User: A loop glutamate, touched by two CDR3 residues of a nanobody, marks this site on an ArsR/SmtB family metalloregulator transcription factor from Alphaproteobacteria.

Target: MKQTVFFQVLSDETRLRAISLMADEGELCVCELVHALGLSQPKISRHMASMREAGVLVQRRHAQWMFYRIDPALPDWQARAIQAAIDGTRDEAIIRRDKACLKAMKNRPERCSAA

Starting nanobody: EVQLVESGGGLVQPGGSLRLSCAASGFPISQYDMSWVRQAPGKGLEWIGRILFLGATKYNPSLKSLVTISRDNSKNTLYLQMNSLRAEDTATYYCARAGEPVRYPLEGLDIWGQGTTVTVSS

Backbone model:
Amino acid sequence: MKQTVFFQVLSDETRLRAISLMADEGELCVCELVHALGLSQPKISRHMASMREAGVLVQRRHAQWMFYRIDPALPDWQARAIQAAIDGTRDEAIIRRDKACLKAMKNRPERCSAA
Amino acid sequence: EVQLVESGGGLVQPGGSLRLSCAASGFPISQYDMSWVRQAPGKGLEWIGRILFLGATKYNPSLKSLVTISRDNSKNTLYLQMNSLRAEDTATYYCARAGEPVRYPLEGLDIWGQGTTVTVSS
């Protein structure tokens, strides 16, 4: 049943933290996730690929950067489940720390796309 | 086919409040980042803020205490609440859709409404 693949995405602390950051920021690159989450780039990249393969994230390349965001075309029930997971974890100390860490980051990659 | 129509503009006294609406047709606003932008007479565009497709809001820091962006996905409508209005808030107010994810204020806005005019008389 493919619905369990979706819930397995949400059952990992690293992926929940990444989802919370992307929902608040819109779109993030691997370097921003590495900085905020404090994990190695290969580990972050494997999590992003796993979520993309499960249909939760979409990616795009801009210059040398790979950006990820939550797929805006997700079925409504999946978008609502993600929002509930974010709401249920919003007050966790690690989630607040991740957001503060990202806000303090210097030299974040420029822009998503040209207008 | 794809259209944004603002409404709710008009004359308001200084210190007053106003709520603008933006009715979208031809696409679901739940799938796009949406922005409010204004243009005072003889001035350039000023970004007010945006609401991301999952509901997070971002605001121009100079306006953050005066404005609130919200939406109703079931009515496919975006809202701008403005409070404590001043003469310098006199402008045409536009809603706009971001065609792709954007980080910066006026970037990537592909569909615009015709605008609604707000006049704050001093």

How should I read the comparisons between variants?

Reply: Every structure is computed, and every binding outcome is judged from the modelled interface rather than measured. Each variant is compared with the parent, the best design so far. Numbering is sequential along each chain and follows no antibody scheme.

User: What does Leu52→Val + Tyr104→Trp do to the binder?

Reply: Leu52 in CDR2 grazes target residues Ala23 to Gly26, and Tyr104 in CDR3 grazes target Glu110 and Arg111. The variant is predicted to bind much more weakly. It has no reliable pose, and those faint contacts don't explain the loss.

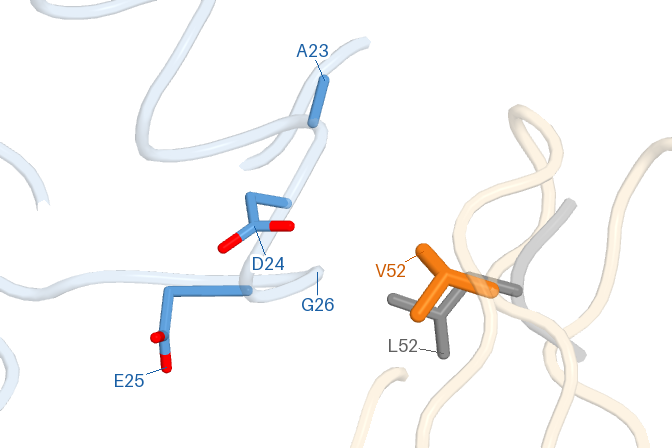
Leu52→Val beside target Ala23 to Gly26, with the old side chain gray, the new one orange and target residues blue. In every panel, a dashed line is a polar contact in that particular model; some don't hold up in repeat predictions, and the text doesn't count them.

User: And Phe53→Leu?

Reply: Phe53 in CDR2 rests against target Ile70, Asp71 and Pro72. Leucine is predicted to impair binding. Its placement is uncertain, but it may cover this patch less well than a broad ring.

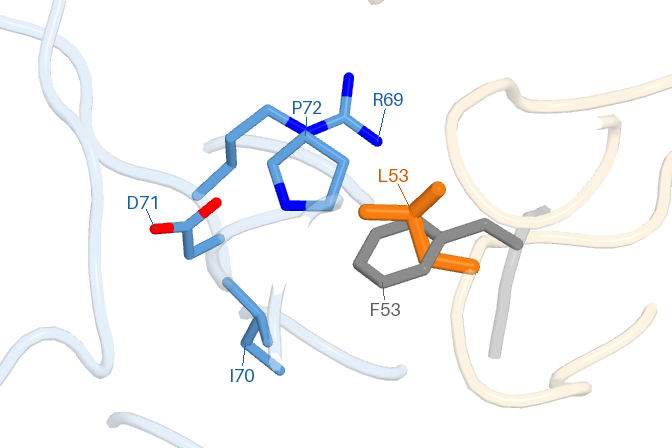
Phe53→Leu with target Arg69 to Pro72.

User: What about Lys58→Leu?

Reply: Lys58 in CDR2 forms a salt bridge with target Asp24 and hydrogen-bonds to its backbone. Weaker binding is predicted, with no dependable pose. Leucine can make neither interaction, which suggests that this acidic spot prefers a polar partner.

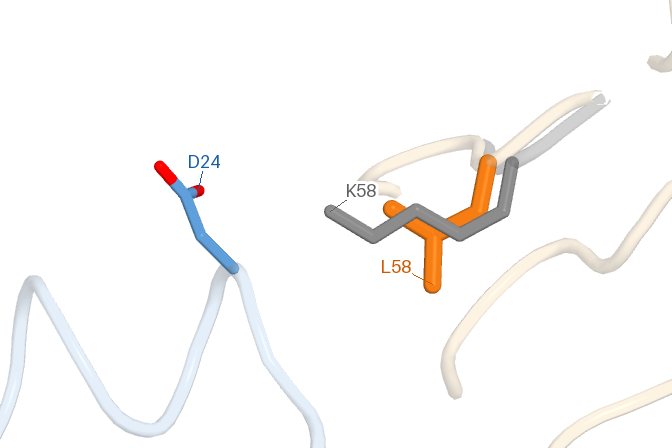
Lys58→Leu with target Asp24.

User: How does Arg103→Thr fare?

Reply: Arg103 in CDR3 hydrogen-bonds to the backbones of target Glu27, the loop glutamate, and Pro109. It also pairs with target Glu32, despite lying near the like-charged Arg108. The mutation is predicted to impair binding. No clear pose emerges; short, neutral threonine probably cannot span those partners.

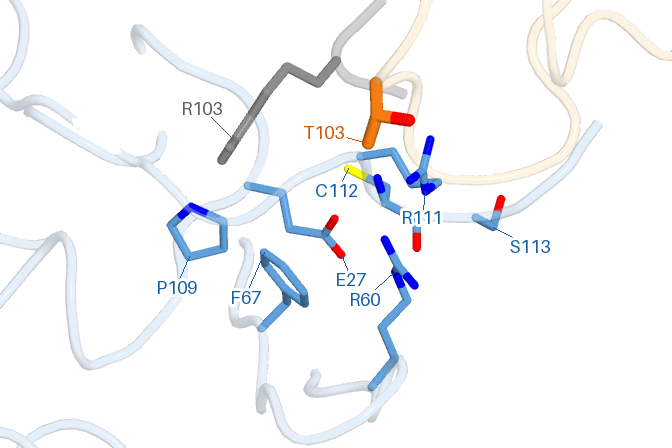
Arg103→Thr laid onto the parent's pose, with target Glu27, Phe67, Pro109 and Arg111.

User: What happens with Leu54→Tyr?

Reply: Leu54 in CDR2 makes a hydrophobic contact with target Ile70. With tyrosine, the nanobody is predicted to bind much more weakly. The model cannot place it reliably, and one possibility is that the larger, polar-tipped ring doesn't fit.

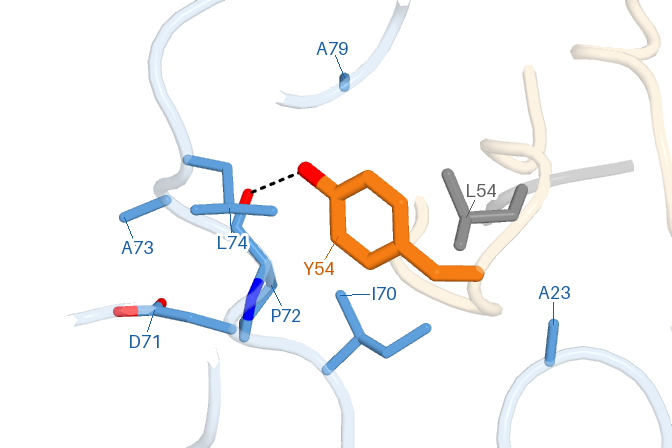
Leu54→Tyr with target Ala23, Ile70 to Leu74 and Ala79.

User: And Ala56→Lys?

Reply: Ala56 in CDR2 only brushes target Ala23 and Asp24. Predicted binding is essentially unchanged, so the parent stays. Lys56 leans on target Asp24, but binder Lys58 loses its salt bridge there, and binder Arg103 loses its hydrogen bond to target Pro109. The gain and losses may cancel.

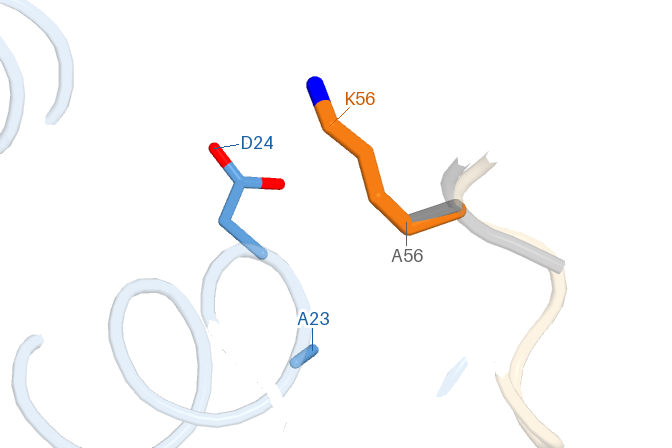
Ala56→Lys with target Ala23 and Asp24.

User: What does Gln31→Tyr do?

Reply: Gln31 in CDR1 lies against target Pro72. The change is predicted to impair binding. Aromatic rings often stack well on proline, but without a trustworthy pose the cause here is unclear.

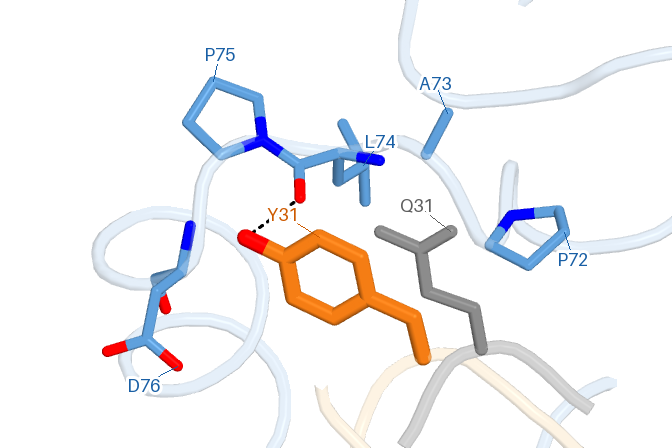
Gln31→Tyr with target Pro72 to Asp76.

User: How about Arg103→Gln + Tyr104→Gln?

Reply: Binder Arg103 links target Glu27, Glu32 and Pro109, while Tyr104 skims target Glu110 and Arg111. This variant is predicted to bind more weakly, and its pose is unresolved. Losing arginine's charge is a plausible cause, though either mutation could contribute.

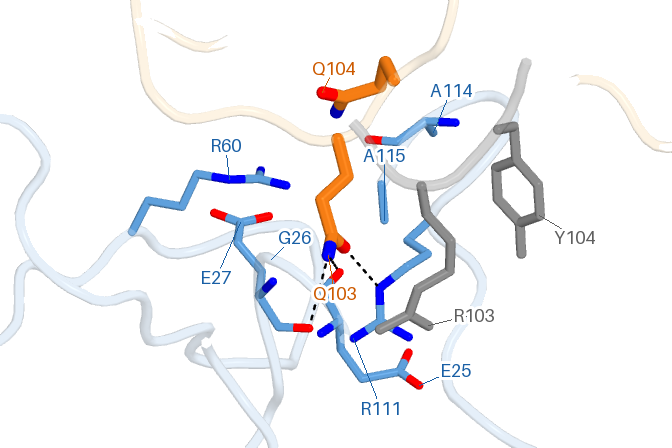
Arg103→Gln + Tyr104→Gln with target Glu25 to Glu27, Arg60 and Arg111.

User: And Phe53→Val?

Reply: The binder's ring covers target Ile70 to Pro72. Valine is predicted to weaken binding and yields no settled pose. Both smaller aliphatic replacements fall short, so hydrophobicity alone seems insufficient here.

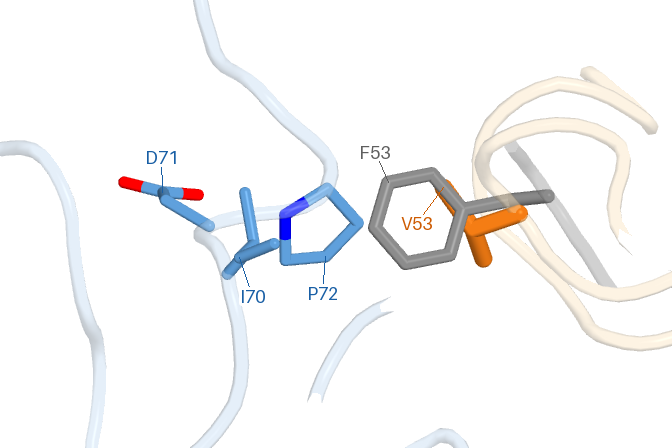
Phe53→Val with target Ile70, Asp71 and Pro72.

User: What about Leu52→Thr?

Reply: Binder Leu52 sits at the edge of target Ala23 to Gly26. Threonine is predicted to impair binding. The new contacts are uncertain; leucine's bulk may help shape the binder's loops even though it hardly meets the target.

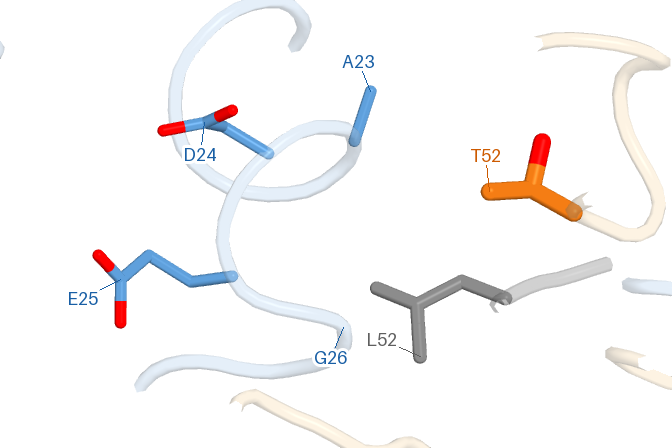
Leu52→Thr with target Ala23 to Gly26.

User: How does Phe53→Leu + Pro101→Asp compare?

Reply: Binder Phe53 contacts target Ile70 to Pro72, and Pro101 in CDR3 touches target Glu27 and Arg69. Much weaker binding is predicted, without a reliable pose. The drop exceeds that for Phe53→Leu alone, so aspartate probably adds a penalty, perhaps through repulsion from target Glu27.

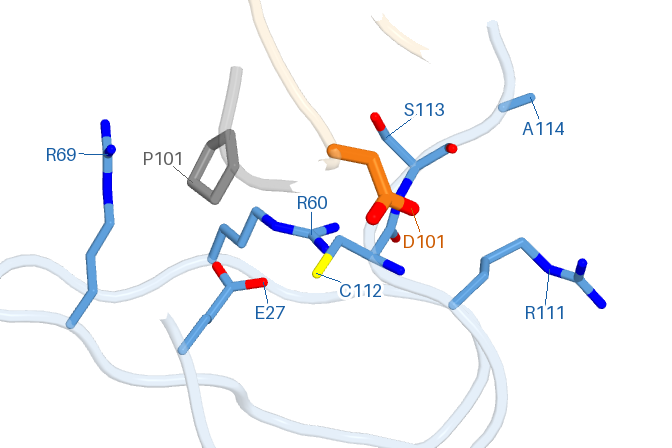
Pro101→Asp laid onto the parent's pose, with target Glu27, Arg60 and Arg69.

User: And Pro101→Phe?

Reply: The parent is still the starting design, with Pro101 against target Glu27 and Arg69. This variant is predicted to bind much more tightly and becomes the parent. Phe101 keeps both contacts and reaches target Val58, Gln59 and Arg60, so the ring likely covers strand surface that proline leaves open.

Elsewhere, binder Asp33 gains a salt bridge with target Arg69, and binder Leu52 settles against target Gly26. Binder Lys58 trades both bonds to target Asp24 for a salt bridge with Glu25.

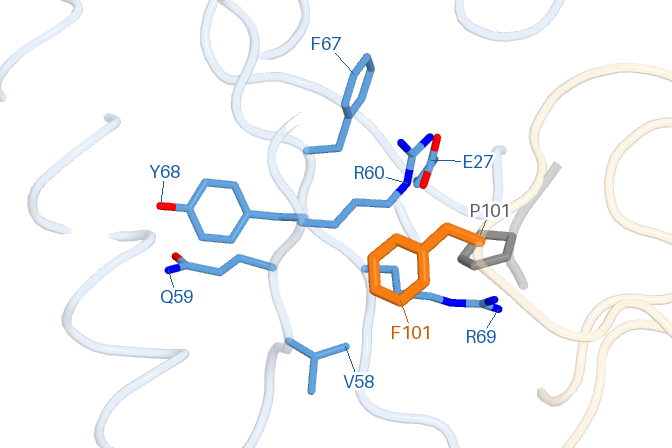
Pro101→Phe with target Glu27, Val58 to Arg60 and Phe67 to Arg69.

User: What does Val102→Ile + Arg103→Asn do?

Reply: Binder Val102 grazes target Glu27. In this parent, Arg103 lies along target Glu27, Phe67 and Arg111 and pairs with Glu32. Together the mutations are predicted to impair binding.

Ile102 now presses on target Glu27, and binder Glu107 hydrogen-bonds to the backbone of target Ser113. However, Asn103 holds no lasting contact, and binder Phe101 slips off Glu27. Losing the arginine probably outweighs the gains.

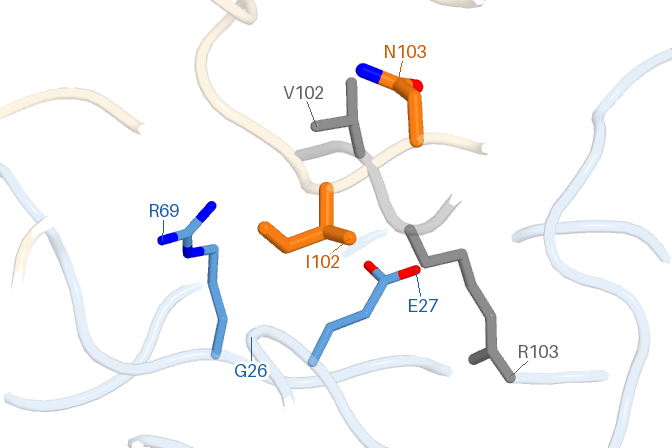
Val102→Ile + Arg103→Asn, with the parent laid onto the new pose beside target Gly26, Glu27 and Arg69.

User: How about Lys58→His?

Reply: Binder Lys58 currently pairs with target Glu25. Histidine is predicted to improve binding and is carried forward. It rests against Glu25 and restores the hydrogen bond to the backbone of target Asp24, although binder Leu52 loses its packing against target Gly26. Given the result with leucine at 58, hydrogen bonding and fit may matter more here than a full charge.

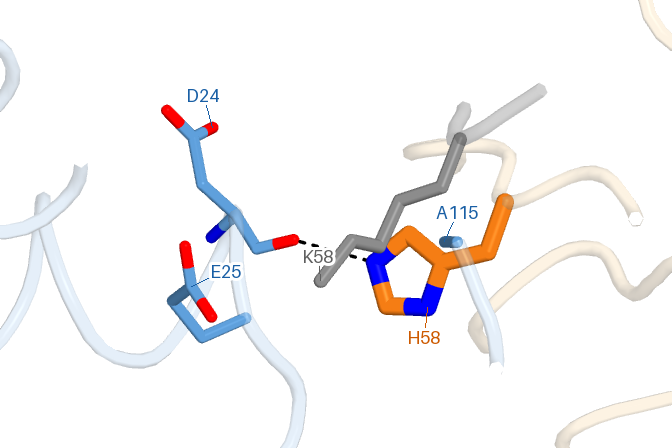
Lys58→His with target Asp24, Glu25 and Ala115.

User: And Phe101→Asn + Arg103→Gln?

Reply: Here binder Phe101 touches target Glu27 and Arg60. Binder Arg103 bonds to target Glu27, Glu32 and Pro109 and lies against Phe67 and Arg111. The variant is predicted to bind much more weakly.

Asn101 finds no stable partner, and Gln103 only skims target Glu27, Arg60 and Cys112. Binder Tyr104 shifts from target Glu110 to Arg111. Shortening both side chains likely removes much of CDR3's grip, though their shares can't be separated.

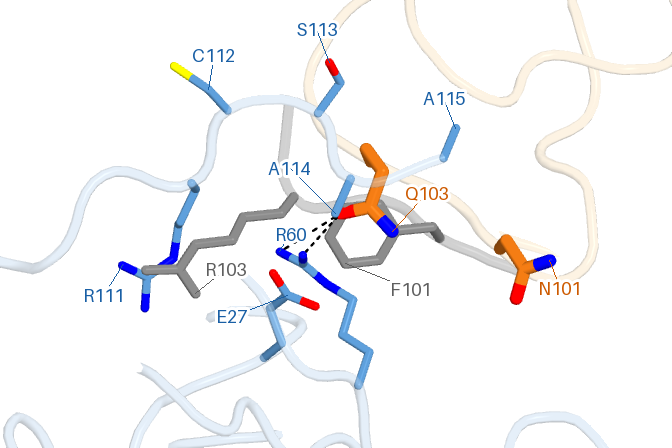
Phe101→Asn + Arg103→Gln, with the parent laid onto the new pose beside target Glu27, Arg60, Arg111 and Cys112.

User: What happens with Ser30→Arg + Tyr104→Leu?

Reply: Ser30 in CDR1 has no persistent target contact, while binder Tyr104 touches and hydrogen-bonds to target Glu110. Tighter binding is predicted, making this the parent. Arg30 forms a salt bridge with target Asp76, and Leu104 sits against target Ser113. Binder Arg103 also loses a close approach to the positive charge of target Arg111. Better charge pairing may explain the gain, but neither mutation is tested alone.

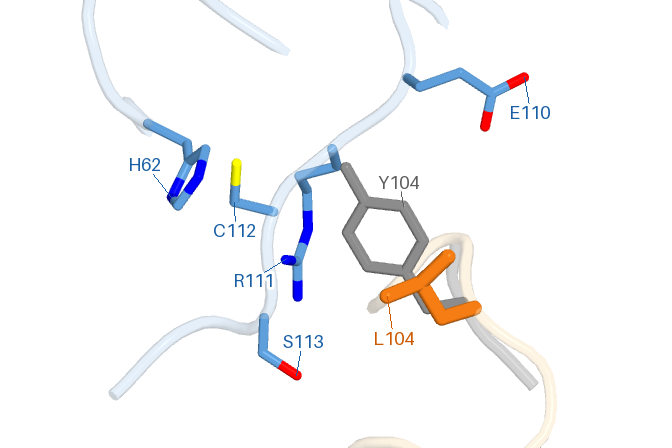
Tyr104→Leu with target His62 and Glu110 to Ser113.

User: Which design comes out best overall?

Reply: The one carrying Ser30→Arg + Lys58→His + Pro101→Phe + Tyr104→Leu. It is predicted to bind much more tightly than the start, and its interface is modelled with confidence.

Its sequence: EVQLVESGGGLVQPGGSLRLSCAASGFPIRQYDMSWVRQAPGKGLEWIGRILFLGATHYNPSLKSLVTISRDNSKNTLYLQMNSLRAEDTATYYCARAGEFVRLPLEGLDIWGQGTTVTVSS

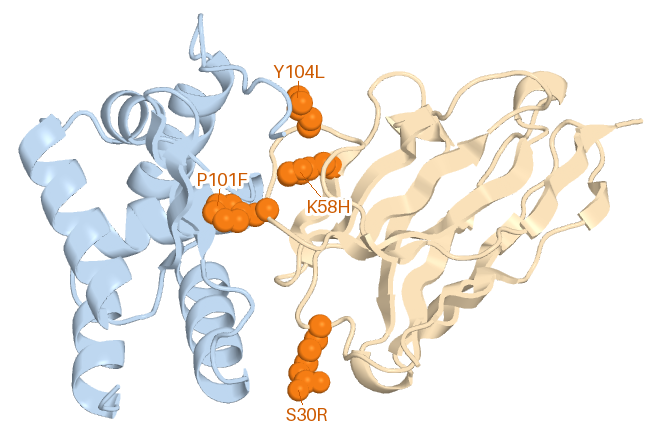
The whole final complex, with the target pale blue, the binder pale orange and side chains that differ from the start as orange spheres.

User: What does this target want from a binder?

Reply: In CDR3, the predictions favor phenylalanine at 101, spreading over the target's strands, and arginine at 103, reaching target Glu32 and the backbones of Glu27 and Pro109. In CDR2, they favor an aromatic ring at 53 and leucine at 54 around target Ile70, leucine at 52, and a hydrogen-bonding histidine at 58 beside target Asp24 and Glu25. CDR1 supplies complementary charges: Asp33 for target Arg69, and Arg30, favored together with binder Leu104, for target Asp76.

They disfavor smaller side chains at binder positions 52 and 53, tyrosine at 31 or 54, and leucine at 58. Short, neutral replacements at 103 also fare poorly, as do small polar residues at 101 in the combinations tried.